User: How does this 72-residue minibinder sit on its target, a putative gamma-glutamylcyclotransferase from leotiomyceta?

Target: MIPPAPPPPLPKTRLPALSSLLPPSASTANASQSGFTPCFFFFYGSLMDPELLQTVLGLPEAPVVRDCWVEGFSTKMWGIYPTLIPRERGKVPGTTSKINEMSHFLRLQEYEGSAYTWCTCDIELGNGETIPGCRTFCWAGDPQSQDLEEGTFDLARYQKYFKASVVRKDWLMPI

Starting binder: SKEEKKEVIEELQEILFEGVQIIRKSKNPSEKAKKMLNKIIDEVEEKMEEYDDEEIKDMVDYYMEFFNKFIR

Predicted structure:
């Protein structure tokens, strides 16, 4: 049996479908040797915590995060974790931070695991600014999966019970 | 004591986090992943027989609800 079906198409944010459906690093990783193009990511779960994001990315200091939201998605729960599914008129609050290096993006992919994939989104800021062409992690499987339930992610409870385990362990252990 | 409770919490958190890692690395449960997770559940249940602390129970229940949905 193959793992869950490929992720569904993005919601009505109609960017060029080919480029928005492929991770930039998977398509070419940029043929220029310069590698990764920095972009903003949208976070709506555990990584809204700047210290958790710092730990996952391996940064010497907590990164700056800003409050924001995205449209075209709604949140469902996969156990204790939130995930995004397409929803034409949906709106999800969260935070954003700029991801500057390929290695940081790869650490995010490893942290999110196989239940999530990434997709493109436009990030709305409280000052009226929109950042187009950003990325977020979303549900990799069927949006109608019985594994998903209605509910609300409890960041404070996650911080209480999981944060210490994430901080104590190097999320990506080099050899 | 307060130090003993901290040590129990940390020990349990490590065991429980291993269970979380099994789930997050396995998009769909294989029989092998379910067996590994069941061993973790059994280990946690054995350790919990010795504790009657509400914070420890709440922490464990939070994880165990997720684990049980994964293994059915």
């Amino acid at each position: 049996m193959i793992p869950p079906a490929p992720p569904p198409p993005l919601p009505k944010t109609r960017l060029p479908a080919l480029s928005s459906l492929l991770p930039p690093s998977a398509s070419t990783a940029n043929a220029s040797q310069s590698g990764f193009t920095p972009c903003f990511f949208f976070f709506y779960g555990s990584l809204m915590d700047p210290e958790l994001l710092q730990t996952v990315l391996g940064l010497p200091e907590a990164p700056v995060v800003r409050d924001c939201w995205v449209e075209g998605f709604s949140t469902k729960m996969w156990g204790i974790y939130p995930t995004l599914i397409p929803r034409e008129r949906g709106k999800v609050p969260g935070t954003t931070s700029k991801i500057n290096e390929m290695s940081h993006f790869l650490r995010l992919q490893e942290y999110e695991g196989s239940a999530y994939t990434w997709c493109t989104c436009d990030i709305e800021l409280g000052n009226g600014e929109t950042i187009p062409g950003c990325r977020t992690f979303c549900w990799a499987g069927d949006p109608q999966s019985q594994d998903l339930e209605e509910g609300t992610f409890d960041l404070a409870r996650y911080q209480k019970y999981f944060k210490a385990s994430v901080v104590r362990k190097d999320w990506l252990m080099p050899i | 004591s307060k130090e003993e409770k901290k040590e129990v919490i940390e020990e349990l958190q490590e065991i429980l986090f291993e269970g979380v890692q099994i789930i997050r690395k396995s998009k769909n449960p294989s029989e092998k992943a379910k067996k590994m997770l069941n061993k973790i559940i059994d280990e946690v249940e054995e350790k919990m027989e010795e504790y009657d602390d509400e914070e420890i129970k709440d922490m464990v229940d939070y994880y165990m609800e997720f684990f049980n949905k994964f293994i059915r």

Advisor: It docks through its first and third helices. Binder Phe17, Val20, Tyr62, Tyr63 and Phe66 cover a largely hydrophobic surface including target Tyr81, Tyr161 and Phe162, while binder Arg24 pairs with target Glu112. Here, residues numbered up to 72 are the binder's, and higher ones the target's. Every structure and change in binding is a prediction, not a measurement. The baseline is the best design so far.

User: The first mutant swaps Phe66 to Leu and Lys69 to Arg. Phe66 lies against target Trp78 through Tyr81, and Lys69 pairs with Glu149. Is binding preserved, improved, or reduced?

Advisor: Reduced, by prediction. Both swaps are chemically mild, but the mutant cannot be placed reliably, so the cause is unclear.

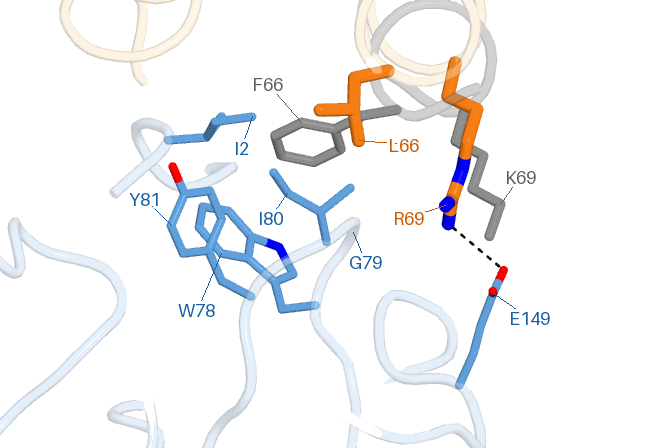
Phe66 to Leu and Lys69 to Arg near target Trp78, Tyr81 and Glu149, with old side chains gray, new ones orange and target residues blue. Only one of the repeated predictions is pictured each time, with dashes for its possible hydrogen bonds; some don't hold up in repeat predictions, and the text doesn't count them.

User: Phe17 touches target Ser165, Val166, Lys169 and Trp171. Does Phe17 to Ser, with Lys69 to Gln, give better affinity than the baseline?

Advisor: No, predicted affinity is about equal. The pose is uncertain, leaving unexplained why losing a ring and a charge costs so little.

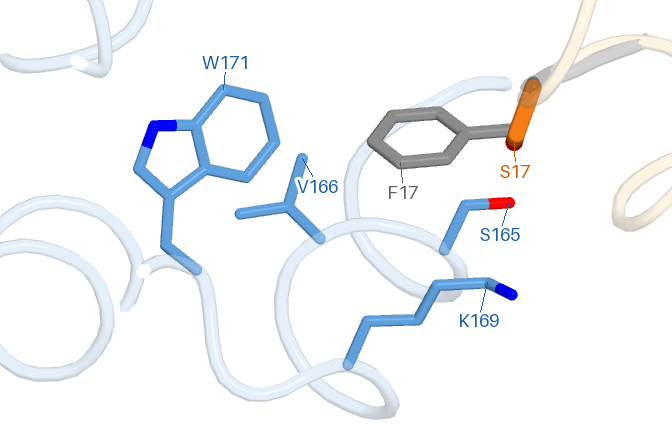
Phe17 to Ser, overlaid on the earlier pose, near target Ser165, Val166, Lys169 and Trp171.

User: Gln13 hydrogen-bonds to target Arg168, and Tyr62 meets Ile80, Arg157, Tyr161 and Phe162. In what direction, if any, would Gln13 to Thr and Tyr62 to Trp move binding?

Advisor: It is predicted to stay put. Thr13 loses the hydrogen bond, Trp62 trades Phe162 for Tyr158, and binder Asp58 gains a backbone hydrogen bond to Arg157. Gains and losses may cancel.

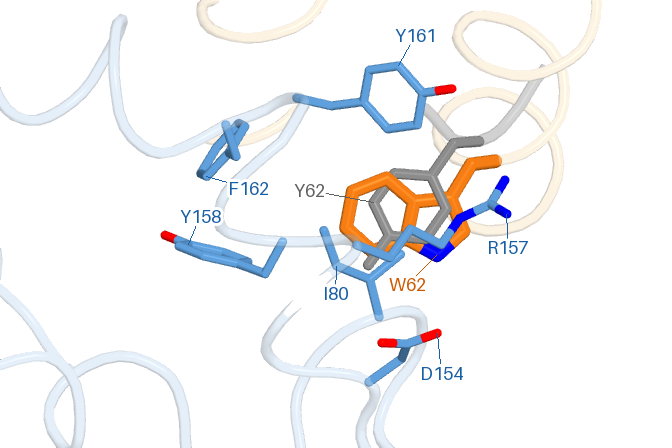
Tyr62 to Trp among target Ile80, Arg157, Tyr158, Tyr161 and Phe162.

User: Val20 rests on target Tyr81 and Phe162. Could Val20 to Leu, with Lys69 to Leu at the Glu149 salt bridge, weaken the interaction?

Advisor: Unlikely; the pair is predicted to strengthen it, and this becomes the baseline. Leu20 also reaches Ile80, while Leu69 has no lasting contact. Binder Gln13, Glu14 and Leu16 gain contacts too. The longer side chain at 20 may seat the first helix better, though neither swap is tested alone.

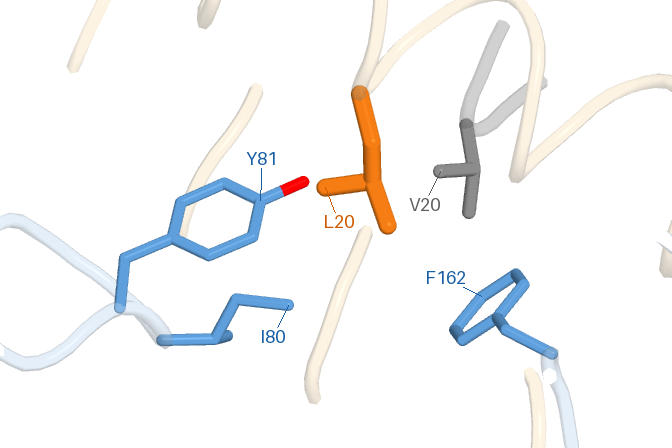
Val20 to Leu beside target Ile80, Tyr81 and Phe162.

User: Glu14 bonds to target Ser165 and Arg168, Ser26's backbone to Ser114, and Phe66 still covers Trp78 through Tyr81. Would Glu14 to Asp, Ser26 to Asn and Phe66 to Met be affinity-maturing?

Advisor: No, they erode predicted affinity. Asp14 keeps only the Arg168 salt bridge, Asn26 just grazes Ser114, and Met66 retains Trp78 and Tyr81. The binder shifts, and Leu20 leaves Ile80. Aspartate may be too short to serve both partners, but the blame cannot be divided.

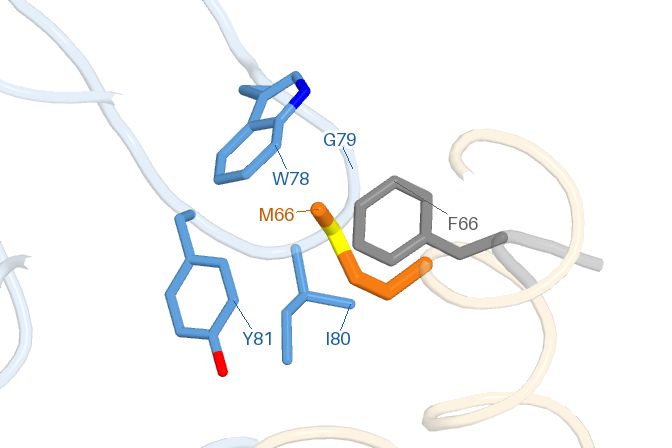
Phe66 to Met against target Trp78, Gly79, Ile80 and Tyr81.

User: Lys47 makes no stable target contact, while Tyr63 touches Ile80, Tyr161 and Phe162. Is binding preserved, improved, or reduced following Lys47 to Ile and Tyr63 to Phe?

Advisor: Preserved, as modelled. Ile47 stays out of contact, and Phe63 keeps Tyr161 and Phe162, although some first-helix contacts lapse. The hydroxyl at 63 seems dispensable. The baseline stands.

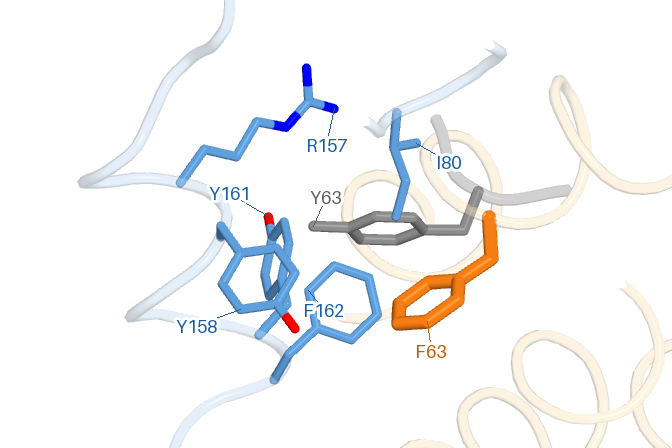
Tyr63 to Phe near target Ile80, Tyr161 and Phe162.

User: Lys27 only brushes target Ser114, and Glu14 holds Ser165 and Arg168. Does Lys27 to Pro with Glu14 to Asp give better affinity than the baseline?

Advisor: No, poorer predicted affinity. Pro27 settles against Ser114 and Ala115, but binder Ser26 loses its backbone bond to Ser114, and Asp14 again misses Ser165. Those hydrogen bonds may outweigh the added packing.

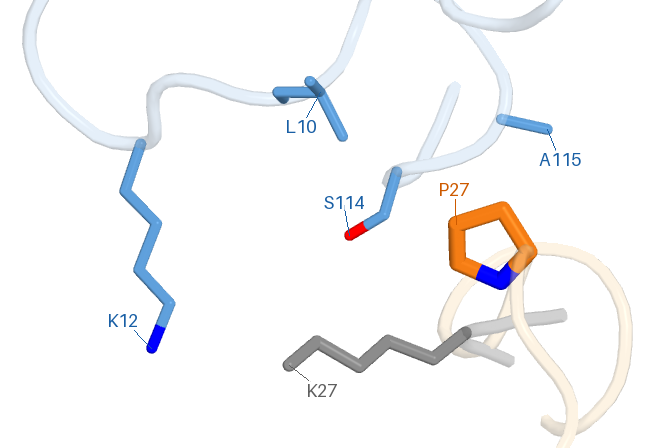
Lys27 to Pro beside target Ser114 and Ala115.

User: Arg24 lies on target Tyr81, salt-bridges Glu112 and bonds to the backbones of Tyr111 and Glu112. Glu55 skims Tyr161. Which way, if any, would Arg24 to Lys and Glu55 to Ile move binding?

Advisor: Sharply downward, in the prediction. No dependable pose emerges, so contacts cannot show whether the altered cation, the lost acid or their combination is responsible.

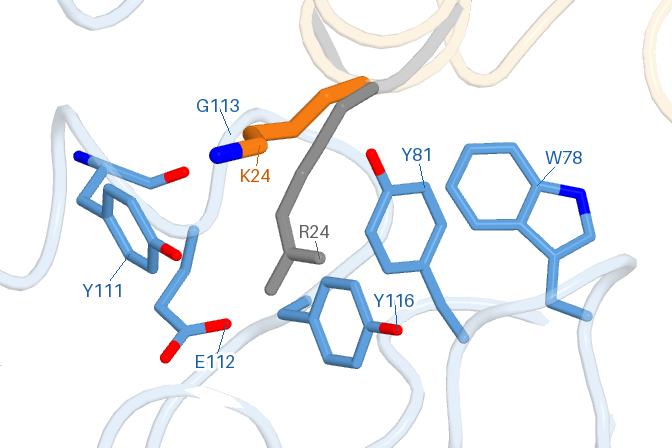
Arg24 to Lys, overlaid on the earlier pose, near target Tyr81, Tyr111 and Glu112.

User: Leu16 touches target Phe162, and Leu20 touches Ile80, Tyr81 and Phe162. Could Leu16 to Met and Leu20 to Val weaken the interaction?

Advisor: Unlikely; it is expected to stay similar. Met16 disengages and Val20 loses Ile80, while binder Asp58 and Tyr62 gain contact with Tyr161. The third helix may compensate, so leucine at 20 does not look essential. The baseline keeps both leucines.

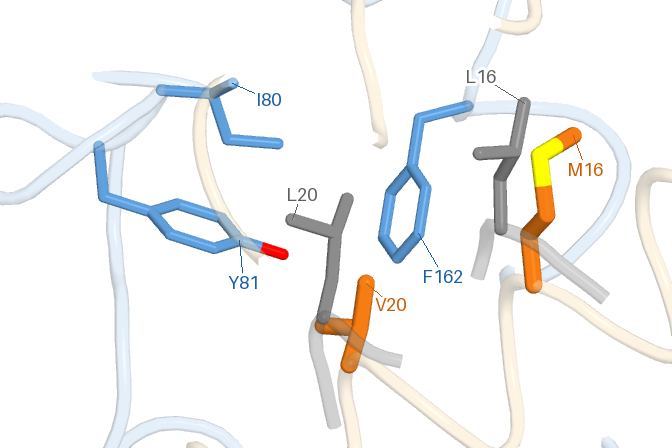
Leu20 to Val and Leu16 to Met near target Ile80, Tyr81 and Phe162.

User: Glu14 pairs with target Arg168, and Arg24 with Glu112. Would Glu14 to Tyr and Arg24 to Met count as affinity-maturing?

Advisor: No, they erode computed affinity severely. The mutant has no trustworthy pose, but removing the charges behind both salt bridges is a plausible cause.

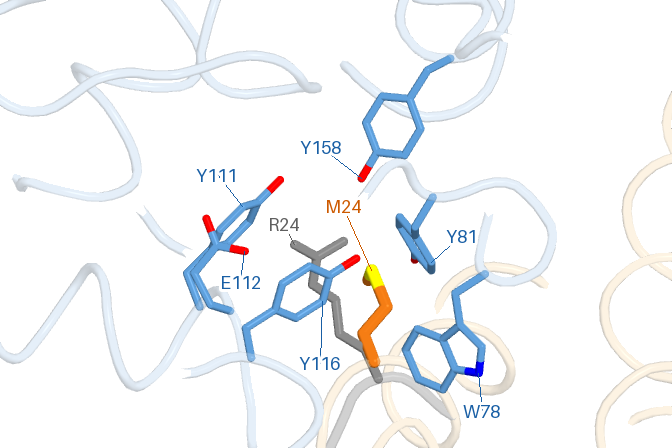
Arg24 to Met, overlaid on the earlier pose, near target Tyr81, Tyr111 and Glu112.

User: Met59 leans on target Tyr161, and Arg24 still engages Tyr81, Tyr111 and Glu112. Is binding preserved, improved, or reduced following Arg24 to Lys and Met59 to Leu?

Advisor: Improved, by prediction, and both swaps join the baseline. Lys24 keeps Tyr81 and Glu112, drops the Tyr111 bond and makes a backbone-to-backbone bond with Ser114. Leu59 stays on Tyr161, perhaps fitting its ring more snugly. Since lysine works here, its earlier setback probably involves Glu55 to Ile.

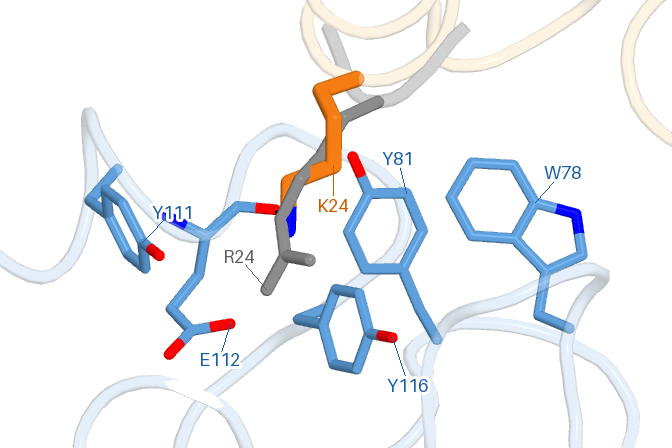
Arg24 to Lys among target Trp78, Tyr81, Tyr111 and Glu112.

User: Gln13 now touches target Tyr161, and Phe17 meets Phe162, Ser165, Val166 and Lys169. Do Gln13 to Asn and Phe17 to Met give better affinity than the baseline?

Advisor: No, far poorer predicted affinity, with no settled pose to explain it. Serine at 17 is tolerated in an earlier mutant, so a simple need for the ring does not account for this.

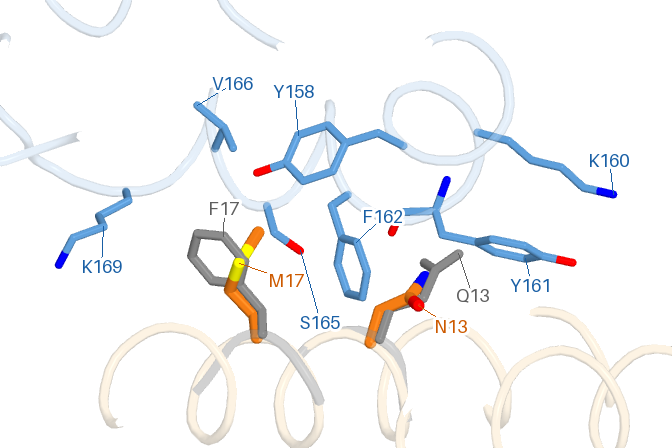
Phe17 to Met and Gln13 to Asn, overlaid on the earlier pose, near target Tyr161, Phe162, Ser165 and Val166.

User: With Glu14 bonded to target Ser165 and Arg168, and Lys24 to Glu112 and Ser114, in what direction would Glu14 to Arg and Lys24 to Arg move binding, if at all?

Advisor: Downward, as computed. Arg24 keeps lysine's contacts and regains Tyr111, but Arg14 loses both bonds and puts positive charge beside Arg168. Repulsion is a likely contributor, though binder Tyr63 also leaves Tyr161.

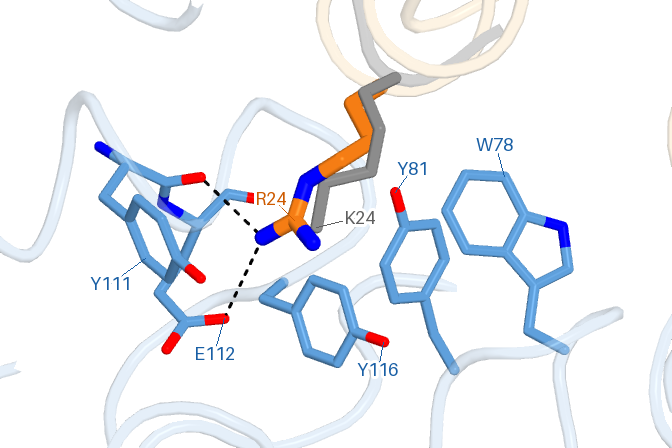
Lys24 to Arg among target Trp78, Tyr81, Tyr111 and Glu112.

User: Lys24 pairs with target Glu112, and Phe66 contacts Trp78, Gly79 and Tyr81. Could Lys24 to Ala and Phe66 to Ser weaken the interaction?

Advisor: Yes, they are predicted to weaken it greatly. The placement is unresolved, but alanine cannot form the salt bridge, and shrinking both side chains may leave Tyr81 uncovered.

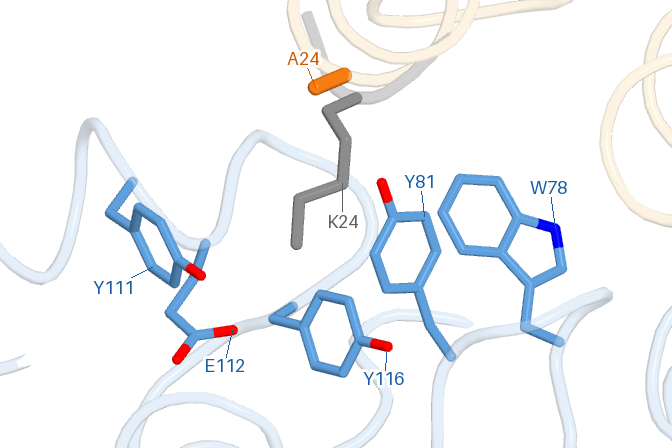
Lys24 to Ala, overlaid on the earlier pose, near target Trp78, Tyr81 and Glu112.

User: Lys27 touches target Ser114 and bonds to it through its backbone, Lys32 has no regular partner, and Phe66 remains on Trp78, Gly79 and Tyr81. Would Lys27 to Pro, Lys32 to Glu and Phe66 to Thr be affinity-maturing?

Advisor: Yes, they mature predicted affinity by a large margin, making a new baseline. Neither Pro27 nor Glu32 holds the target, and Thr66 only grazes Ile80. Binder Tyr62 gains Phe162, but Leu20 and Tyr63 leave Ile80, and Ser26 loses its Ser114 bond. These contacts do not explain the gain, and no single swap can be credited.

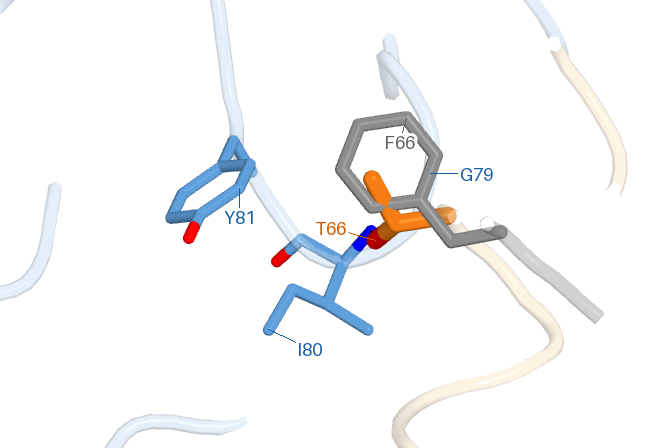
Phe66 to Thr, with the old binder overlaid on the new pose, near target Gly79, Ile80 and Tyr81.

User: Which design is best overall?

Advisor: This one: SKEEKKEVIEELQEILFEGLQIIKKSPNPSEEAKKMLNKIIDEVEEKMEEYDDEEIKDLVDYYMETFNLFIR

It carries Val20 to Leu, Arg24 to Lys, Lys27 to Pro, Lys32 to Glu, Met59 to Leu, Phe66 to Thr and Lys69 to Leu. Its interface is confidently modelled, and its predicted binding is far better than the starting design's.

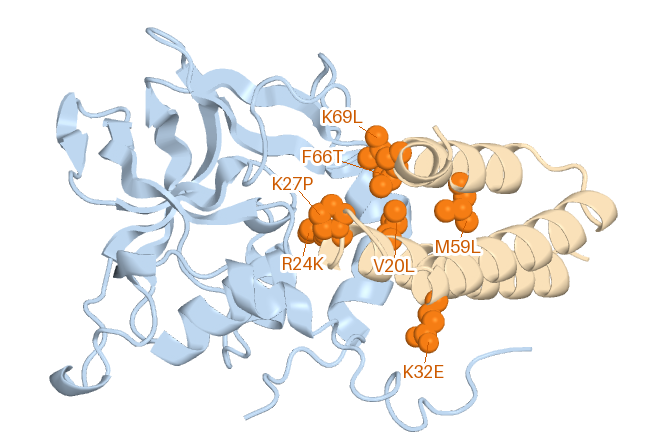
The final complex, with the target pale blue, the binder pale orange and side chains that differ from the start as orange spheres.

User: What does this target want from a binder?

Advisor: The predictions favor a hydrophobic center, with binder Phe17, Leu20, Leu59 and Tyr62 gathered around target Tyr161 and Phe162. There is some latitude: mutants with valine at 20, tryptophan at 62 or phenylalanine at 63 hold level. Position 66 need not be aromatic, although only the mutant carrying threonine there improves.

Around that center they favor matched charges: glutamate at 14 for target Ser165 and Arg168, and lysine or arginine at 24 near Tyr81 and Glu112. In the final pose, Lys24 holds Tyr81 and the Tyr111 backbone without the Glu112 salt bridge. Binder Lys25 and Arg72 pair with target Glu110 and Asp147, and Leu69 rests on Gly79.

They disfavor shortening, neutralizing or reversing the acid at 14, removing the charge at 24, combining Asn13 with Met17, and combining Ile55 with Lys24. Each warning comes from swaps made together, so it is an inference about any single position.